# Minibinder substitutions against a CdiI immunity protein domain

The target was a CdiI immunity protein domain-containing protein.

Target sequence: MTDQNTDLSEAIVVYLTNYPGKNEAAFEARYGSTGIREQVRAMLDETISTRIDWAGMSLSEIGDELERVMHVRHPELSDAAISKLRNYYTYLVK

Starting binder sequence: SLSPETREKAYAARKIYIKLKREILENAEGEEGEEEAERIIAILYRQLKEYFREQGYVPRFMEDQ

Computed backbone of the complex, before any changes:
Amino acid sequence: MTDQNTDLSEAIVVYLTNYPGKNEAAFEARYGSTGIREQVRAMLDETISTRIDWAGMSLSEIGDELERVMHVRHPELSDAAISKLRNYYTYLVK
Amino acid sequence: SLSPETREKAYAARKIYIKLKREILENAEGEEGEEEAERIIAILYRQLKEYFREQGYVPRFMEDQ
């Protein structure tokens, strides 16, 4: 049985591969109509809702702070998944 | 050094911008849709930057654009 925390991390990475490019077909093929899509979307919503003070920060520093906050909140997520959430956030901010 | 009120207005404006940008990117279809999305986002970005400038709040990463 696949580890659910590993599955969520992998799903985040797949979902955000080539963002903002669309990876919908590959994501659906792997994860189908499980609850994992909803969990990925919830994580993306949490990411863009995270309050980070932009004043005095470079985009890289904002990304580092997003990674730190999300890693503390979600220690179960892989480093690769956290990195994708960071990139998702910084893409939308810029 | 920004007032709490100005800081909260800036956060509200950036939150709106981020949500709009995400929706625009996710609804873009084909090459034509992606080109239209880029135009709209560029307009929104410029408007946000000018709003921040009016409030006395220009984030460091926006100064190079």

All structures here were predicted, and every binding outcome was inferred from them rather than measured.

## Step 1: Arg7Leu

Binder Arg7, in the first helix, formed a salt bridge with target Asp53. Replacing it with leucine left predicted binding essentially unchanged, and the starting design remained the running best. Leu7 hardly reached Asp53, which suggests that this salt bridge was dispensable.

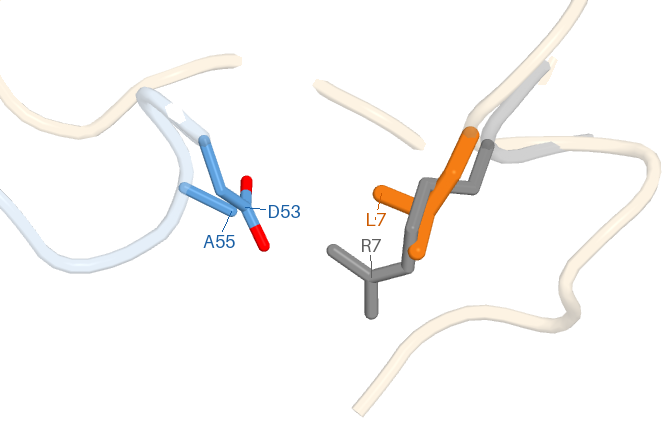
Arg7Leu beside target Asp53 and Ala55, with the old side chain in gray, the new one in orange and target residues in blue. Each close-up shows one of several predicted models, with close polar atoms joined by dashes; the text goes by what most predictions agree on, which may be fewer bonds.

## Step 2: Pro59Arg

Pro59, in the binder's C-terminal loop, rested against target Trp54. Arginine here greatly reduced predicted binding and was not kept. The variant could not be placed reliably on the target, so its contacts were unknown. Proline's rigid ring may have helped shape the loop around Trp54.

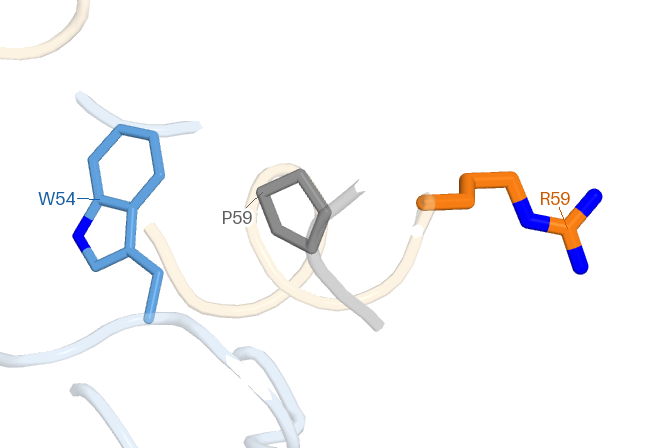
Pro59Arg near target Trp54, with the variant laid onto the earlier design's pose.

## Step 3: Tyr11Arg

Tyr11, in the binder's first helix, lay against target Arg51 and Asp53 and hydrogen-bonded to the latter. With arginine in its place, predicted binding was sharply reduced, so tyrosine stayed. No dependable pose emerged, but a positive charge beside target Arg51 may have been repelled where an aromatic ring had fitted.

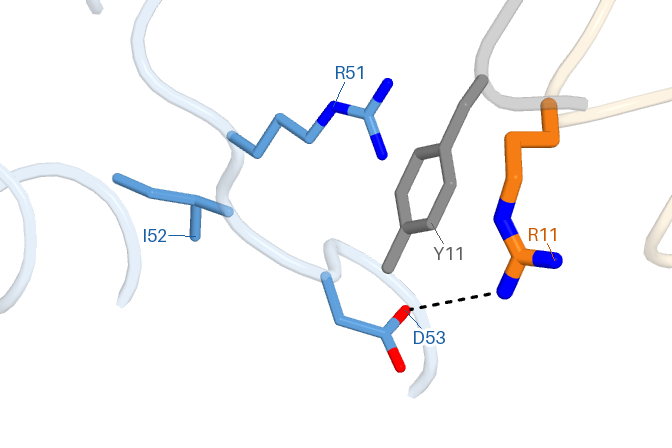
Tyr11Arg with target Arg51, Ile52 and Asp53.

## Step 4: Glu8Lys

This substitution reversed the charge of binder Glu8, a first-helix residue salt-bridged to target Arg51. It strongly reduced predicted binding and was set aside. The position of the variant on the target was uncertain, although turning an attraction to Arg51 into a repulsion is a plausible cause.

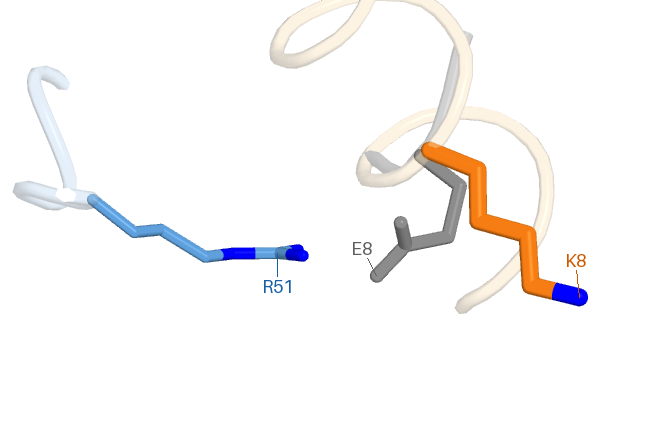
Glu8Lys near target Arg51, with the variant superimposed on the earlier design's pose.

## Step 5: Tyr17Trp/Ile18Ala/Leu25Ile

Three residues of the binder's first helix changed together. Tyr17 had hydrogen-bonded to the backbone of target Lys94, Ile18 had packed against target Ile48, Leu92 and Val93, and Leu25 had touched target Pro20 and Tyr91. Predicted binding was greatly reduced, and the starting design stood.

Trp17 kept the hydrogen bond, and Ile25 kept the packing while adding a backbone hydrogen bond to target Lys22. Ala18, however, reached only target Leu92. An underfilled hydrophobic patch is a likely explanation, though no substitution was tested alone.

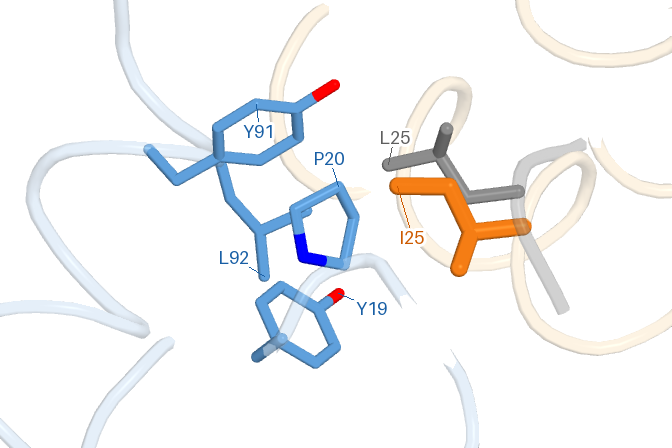
Leu25Ile with target Tyr19, Pro20, Tyr91 and Leu92.

## Step 6: Phe61Tyr

Binder Phe61, in the C-terminal loop, sat among target Trp54, Leu59, Ile62 and Val93. Changing it to tyrosine improved predicted binding, and this variant became the running best.

Tyr61 retained that packing, also touched target Ser58, and hydrogen-bonded to the backbone of Val93. Its own backbone paired with that of target Met57. The hydroxyl may have helped in this background by adding a polar anchor without sacrificing the ring.

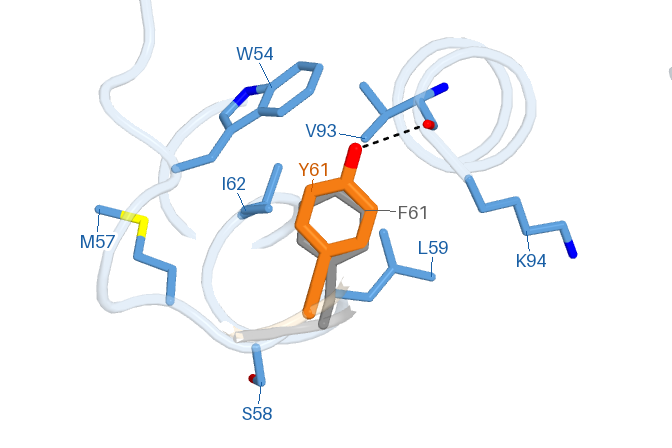
Phe61Tyr among target Trp54, Met57, Ser58, Leu59, Ile62, Val93 and Lys94.

## Step 7: Tyr17Phe

Phenylalanine replaced binder Tyr17, the first-helix residue hydrogen-bonded to the backbone of target Lys94. The result was a large reduction in predicted binding, and tyrosine was retained. Phe17 lacked the bond and only grazed target Trp54, and the binder shifted on the target. Because these side chains differ by just a hydroxyl, that bond probably helped hold the helix in position.

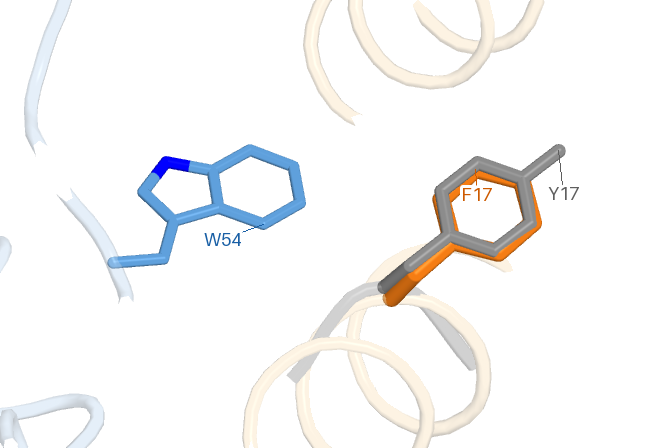
Tyr17Phe near target Trp54, with the old binder laid onto the new pose.

## Step 8: Arg14Met

Arg14, in the binder's first helix, hydrogen-bonded to the backbone of target Ile52 and leaned on target Trp54. Predicted binding improved with methionine, which joined Tyr61 in the running best.

Met14 gave up the hydrogen bond but packed against both Trp54 and target Val93, and binder Tyr17 now touched Val93 too. A flexible, uncharged side chain seems to have suited these hydrophobic neighbours better than arginine, whose charge is costly to shield from water.

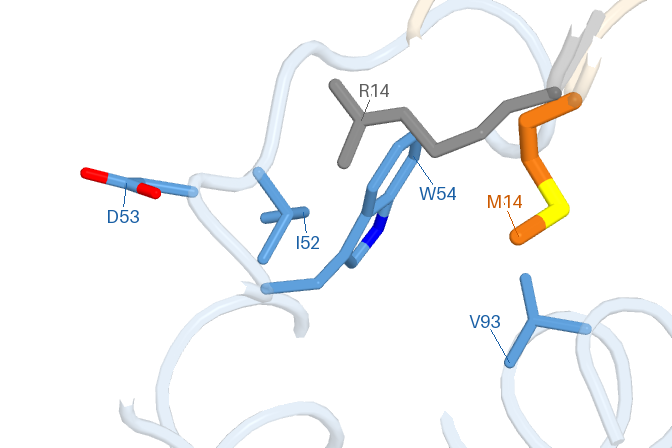
Arg14Met with target Ile52, Asp53, Trp54 and Val93.

## Step 9: Ala10Ile/Ile18Met/Arg60Lys

In the binder's first helix, Ala10 scarcely reached target Trp54, while Ile18 covered target Ile48, Leu92 and Val93. Binder loop residue Arg60 paired backbones with target Ala55, lay along target Gly56 and Met57, and formed a salt bridge with target Glu61. Together the substitutions improved predicted binding, and all three were carried forward.

Ile10 packed against Trp54, and Met18 extended its coverage to target Tyr89. Lys60 lost the salt bridge but kept the other contacts, and binder Tyr57 gained a hydrogen bond to target Asp53. Fuller hydrophobic packing may explain the gain, but the credit cannot be assigned to any single substitution.

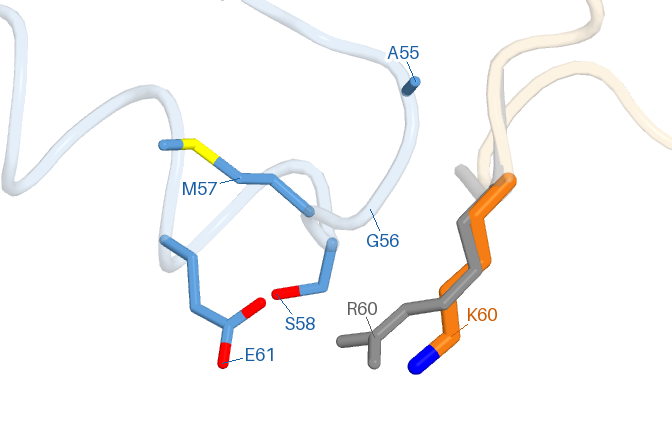
Arg60Lys with target Ala55, Gly56, Met57, Ser58 and Glu61.

## Step 10: Glu8Asp/Asn27Leu/Pro59Asp

Before this step, binder Glu8 paired with target Arg51, Asn27 at the end of the first helix brushed target Lys22, and loop residue Pro59 rested on target Trp54. The combination reduced predicted binding and was dropped.

Asp8 preserved the salt bridge and Leu27 remained peripheral, but Asp59 made only glancing contact with target Trp54 and Met57. Hydrogen bonds from binder Arg22 to target Tyr88 and from binder Tyr57 to target Asp53 also disappeared. Losing the proline is a reasonable suspect given step 2, though its effect was not isolated here.

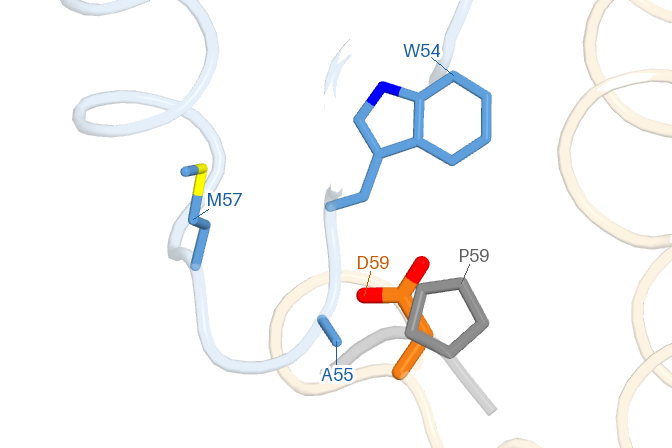
Pro59Asp with target Trp54, Ala55 and Met57.

## Step 11: Ile10Pro/Lys15His/Tyr57Gln

On the binder's first helix, Ile10 touched target Trp54 and Lys15 hydrogen-bonded to target Ser49. In its loop, Tyr57 packed against target Trp54 and Ala55, with hydrogen bonds to their backbones and to target Asp53. Predicted binding was reduced when all three changed, and the running best stayed as it was.

His15 still bonded to Ser49 and also touched target Ile48. Pro10 had little contact with Trp54, and Gln57 made no lasting contact with the target. Thinner packing around Trp54 could account for the loss, as could strain from a proline within a helix.

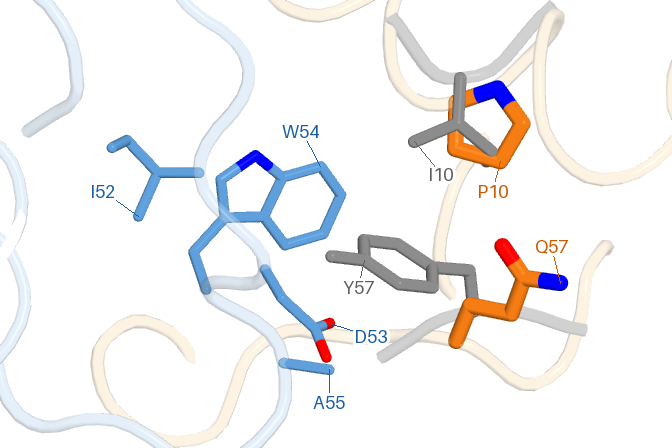
Tyr57Gln and Ile10Pro with target Ile52, Asp53, Trp54 and Ala55.

## Step 12: Tyr11His

In the running best, binder Tyr11 lay against target Arg51 and Trp54. With histidine there, predicted binding was about the same, and the substitution was not adopted. His11 kept only the Arg51 contact. A smaller, mostly neutral ring apparently sufficed at a position where arginine had fared badly.

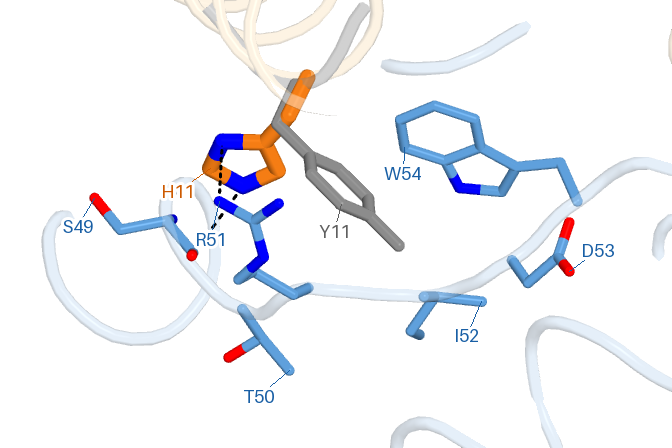
Tyr11His beside the target stretch from Ser49 to Trp54.

## Step 13: Lys19Val

Binder Lys19, in the first helix, packed against target Ile48. Valine made no appreciable difference to predicted binding, so lysine stayed. The shorter Val19 nearly lost touch with Ile48, perhaps at little cost because binder Met18 and Arg22 also covered that residue.

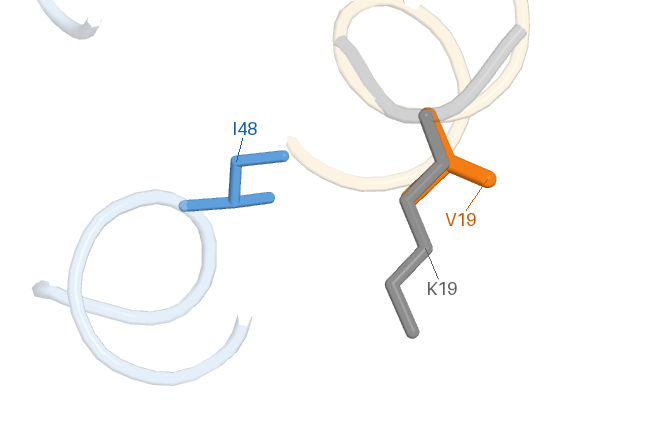
Lys19Val next to target Ile48.

## Step 14: Tyr11His/Asn27Arg/Glu38Ala

Binder Tyr11 contacted target Arg51 and Trp54, Asn27 lightly touched target Lys22, and Glu38, in the binder's second helix, had no consistent target partner. Predicted binding was effectively unchanged by the three substitutions, and none was kept.

This time His11 touched both Arg51 and Trp54, while neither Arg27 nor Ala38 engaged the target steadily. The result agreed with step 12 and suggested that binder positions 27 and 38 contributed little.

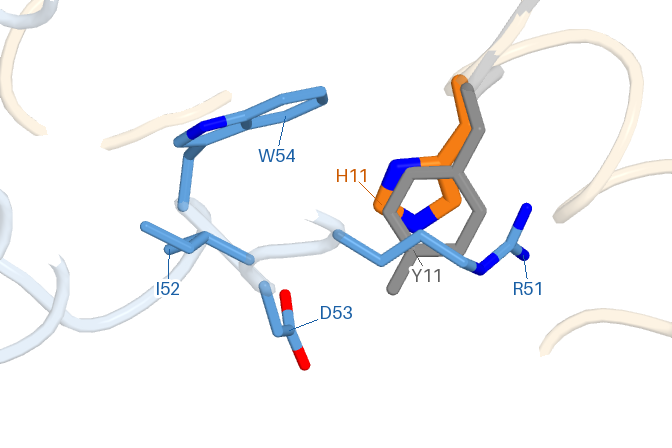
Tyr11His with target Arg51, Ile52, Asp53 and Trp54.

## Step 15: Glu8Gln/Leu25Tyr/Pro59Gly

This step altered binder Glu8, the salt-bridge partner of target Arg51, and binder Pro59, which sat on target Trp54. It also replaced binder Leu25, which packed against target Pro20 and Tyr91 and made a backbone hydrogen bond to target Lys22. A steep reduction in predicted binding followed, and the variant was discarded.

Gln8 held Arg51 by a hydrogen bond alone, Tyr25 retained only Pro20, and Gly59 just skimmed target Trp54 and Ala55. The missing charge, a poorly fitting ring and a looser loop could each have contributed.

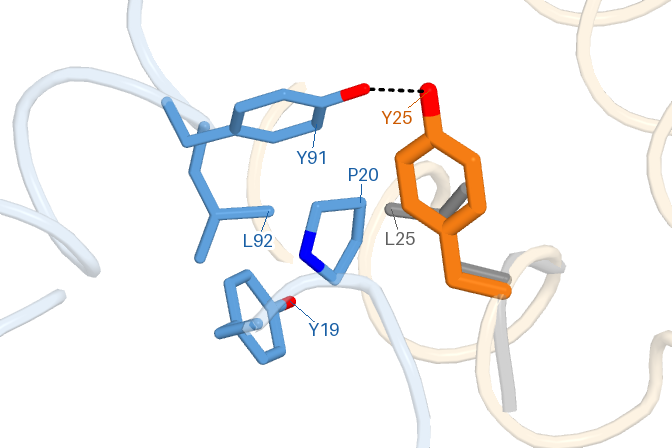
Leu25Tyr with target Tyr19, Pro20, Tyr91 and Leu92.

## Step 16: Tyr61Phe

Binder Tyr61 packed among target Trp54, Leu59, Ile62 and Val93 and hydrogen-bonded to the Val93 backbone. Returning it to phenylalanine left predicted binding roughly unchanged, and tyrosine remained in the running best.

Phe61 kept the packing without the hydrogen bond. The hydroxyl that helped in step 6 may have mattered less after the substitutions of steps 8 and 9, but the contacts do not settle this.

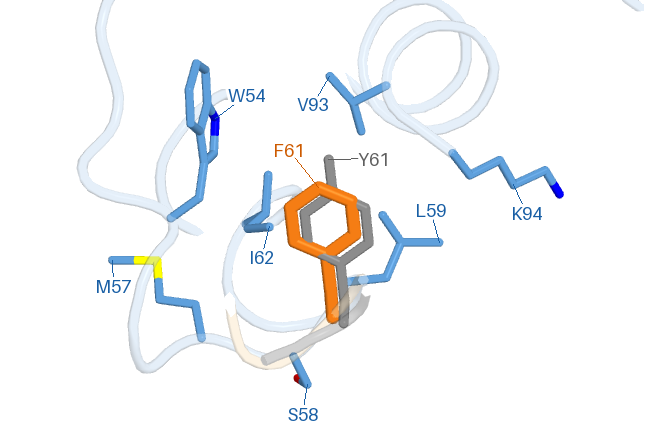
Tyr61Phe among target Trp54, Met57, Ser58, Leu59, Ile62, Val93 and Lys94.

## Step 17: Lys21Trp

Lys21, in the binder's first helix, lay across target Tyr91 and Leu92 and hydrogen-bonded to the backbones of target Tyr91 and Lys94. Tryptophan greatly reduced predicted binding and was not carried forward.

Trp21 preserved the packing but not the hydrogen bonds. Binder Tyr17 also lost its bond to target Lys94, as did binder Lys15 to target Ser49. Lysine's amino group probably suited the exposed carbonyls at the end of the target's last helix, which a bulky ring could not satisfy in the same way.

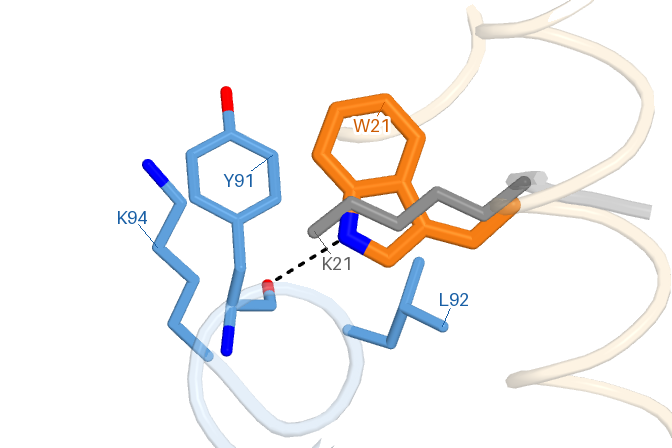
Lys21Trp with target Tyr91, Leu92 and Lys94.

## Ala10Ile/Arg14Met/Ile18Met/Arg60Lys/Phe61Tyr

The best design overall was the running best from step 9, which carried these five substitutions. Its predicted binding was greatly improved over the start, and its interface was modelled with confidence.

Final binder sequence: SLSPETREKIYAAMKIYMKLKREILENAEGEEGEEEAERIIAILYRQLKEYFREQGYVPKYMEDQ

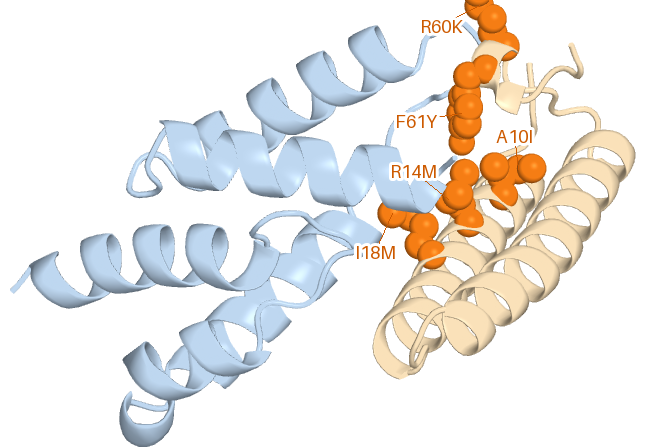
The whole final complex, with the target in pale blue, the binder in pale orange and side chains that differ from the start as orange spheres.

## What this target wants from a binder

The predictions favored generous hydrophobic cover of target Trp54 and of the patch formed by target Ile48, Tyr89, Leu92 and Val93. The binder's first helix supplied this through Ile10, Met14 and Met18, although only Met14 was tested alone. Its loop added Tyr57, Pro59 and an aromatic ring at position 61, where tyrosine and phenylalanine were comparable in the final background. Binder Leu25 covered target Pro20 and Tyr91.

Around this core, the predictions favored specific polar partners on the binder: an acid at position 8 facing target Arg51, a hydrogen-bonding tyrosine at 17 and a lysine at 21 reaching the target's C-terminal backbone. Position 11 accepted tyrosine or histidine. Binder Arg22 and Glu26 formed salt bridges with target Asp45 and Arg41, respectively, but were never varied, while positions 7, 19, 27 and 38 appeared tolerant.

The predictions argued against a positive charge at binder position 8 or 11, loss of the hydrogen-bond donor at 17, a bulky ring at 21 and replacement of Pro59. With less certainty, since they came in combinations, they also disfavored proline at 10, alanine at 18, tyrosine at 25 and glutamine at 57.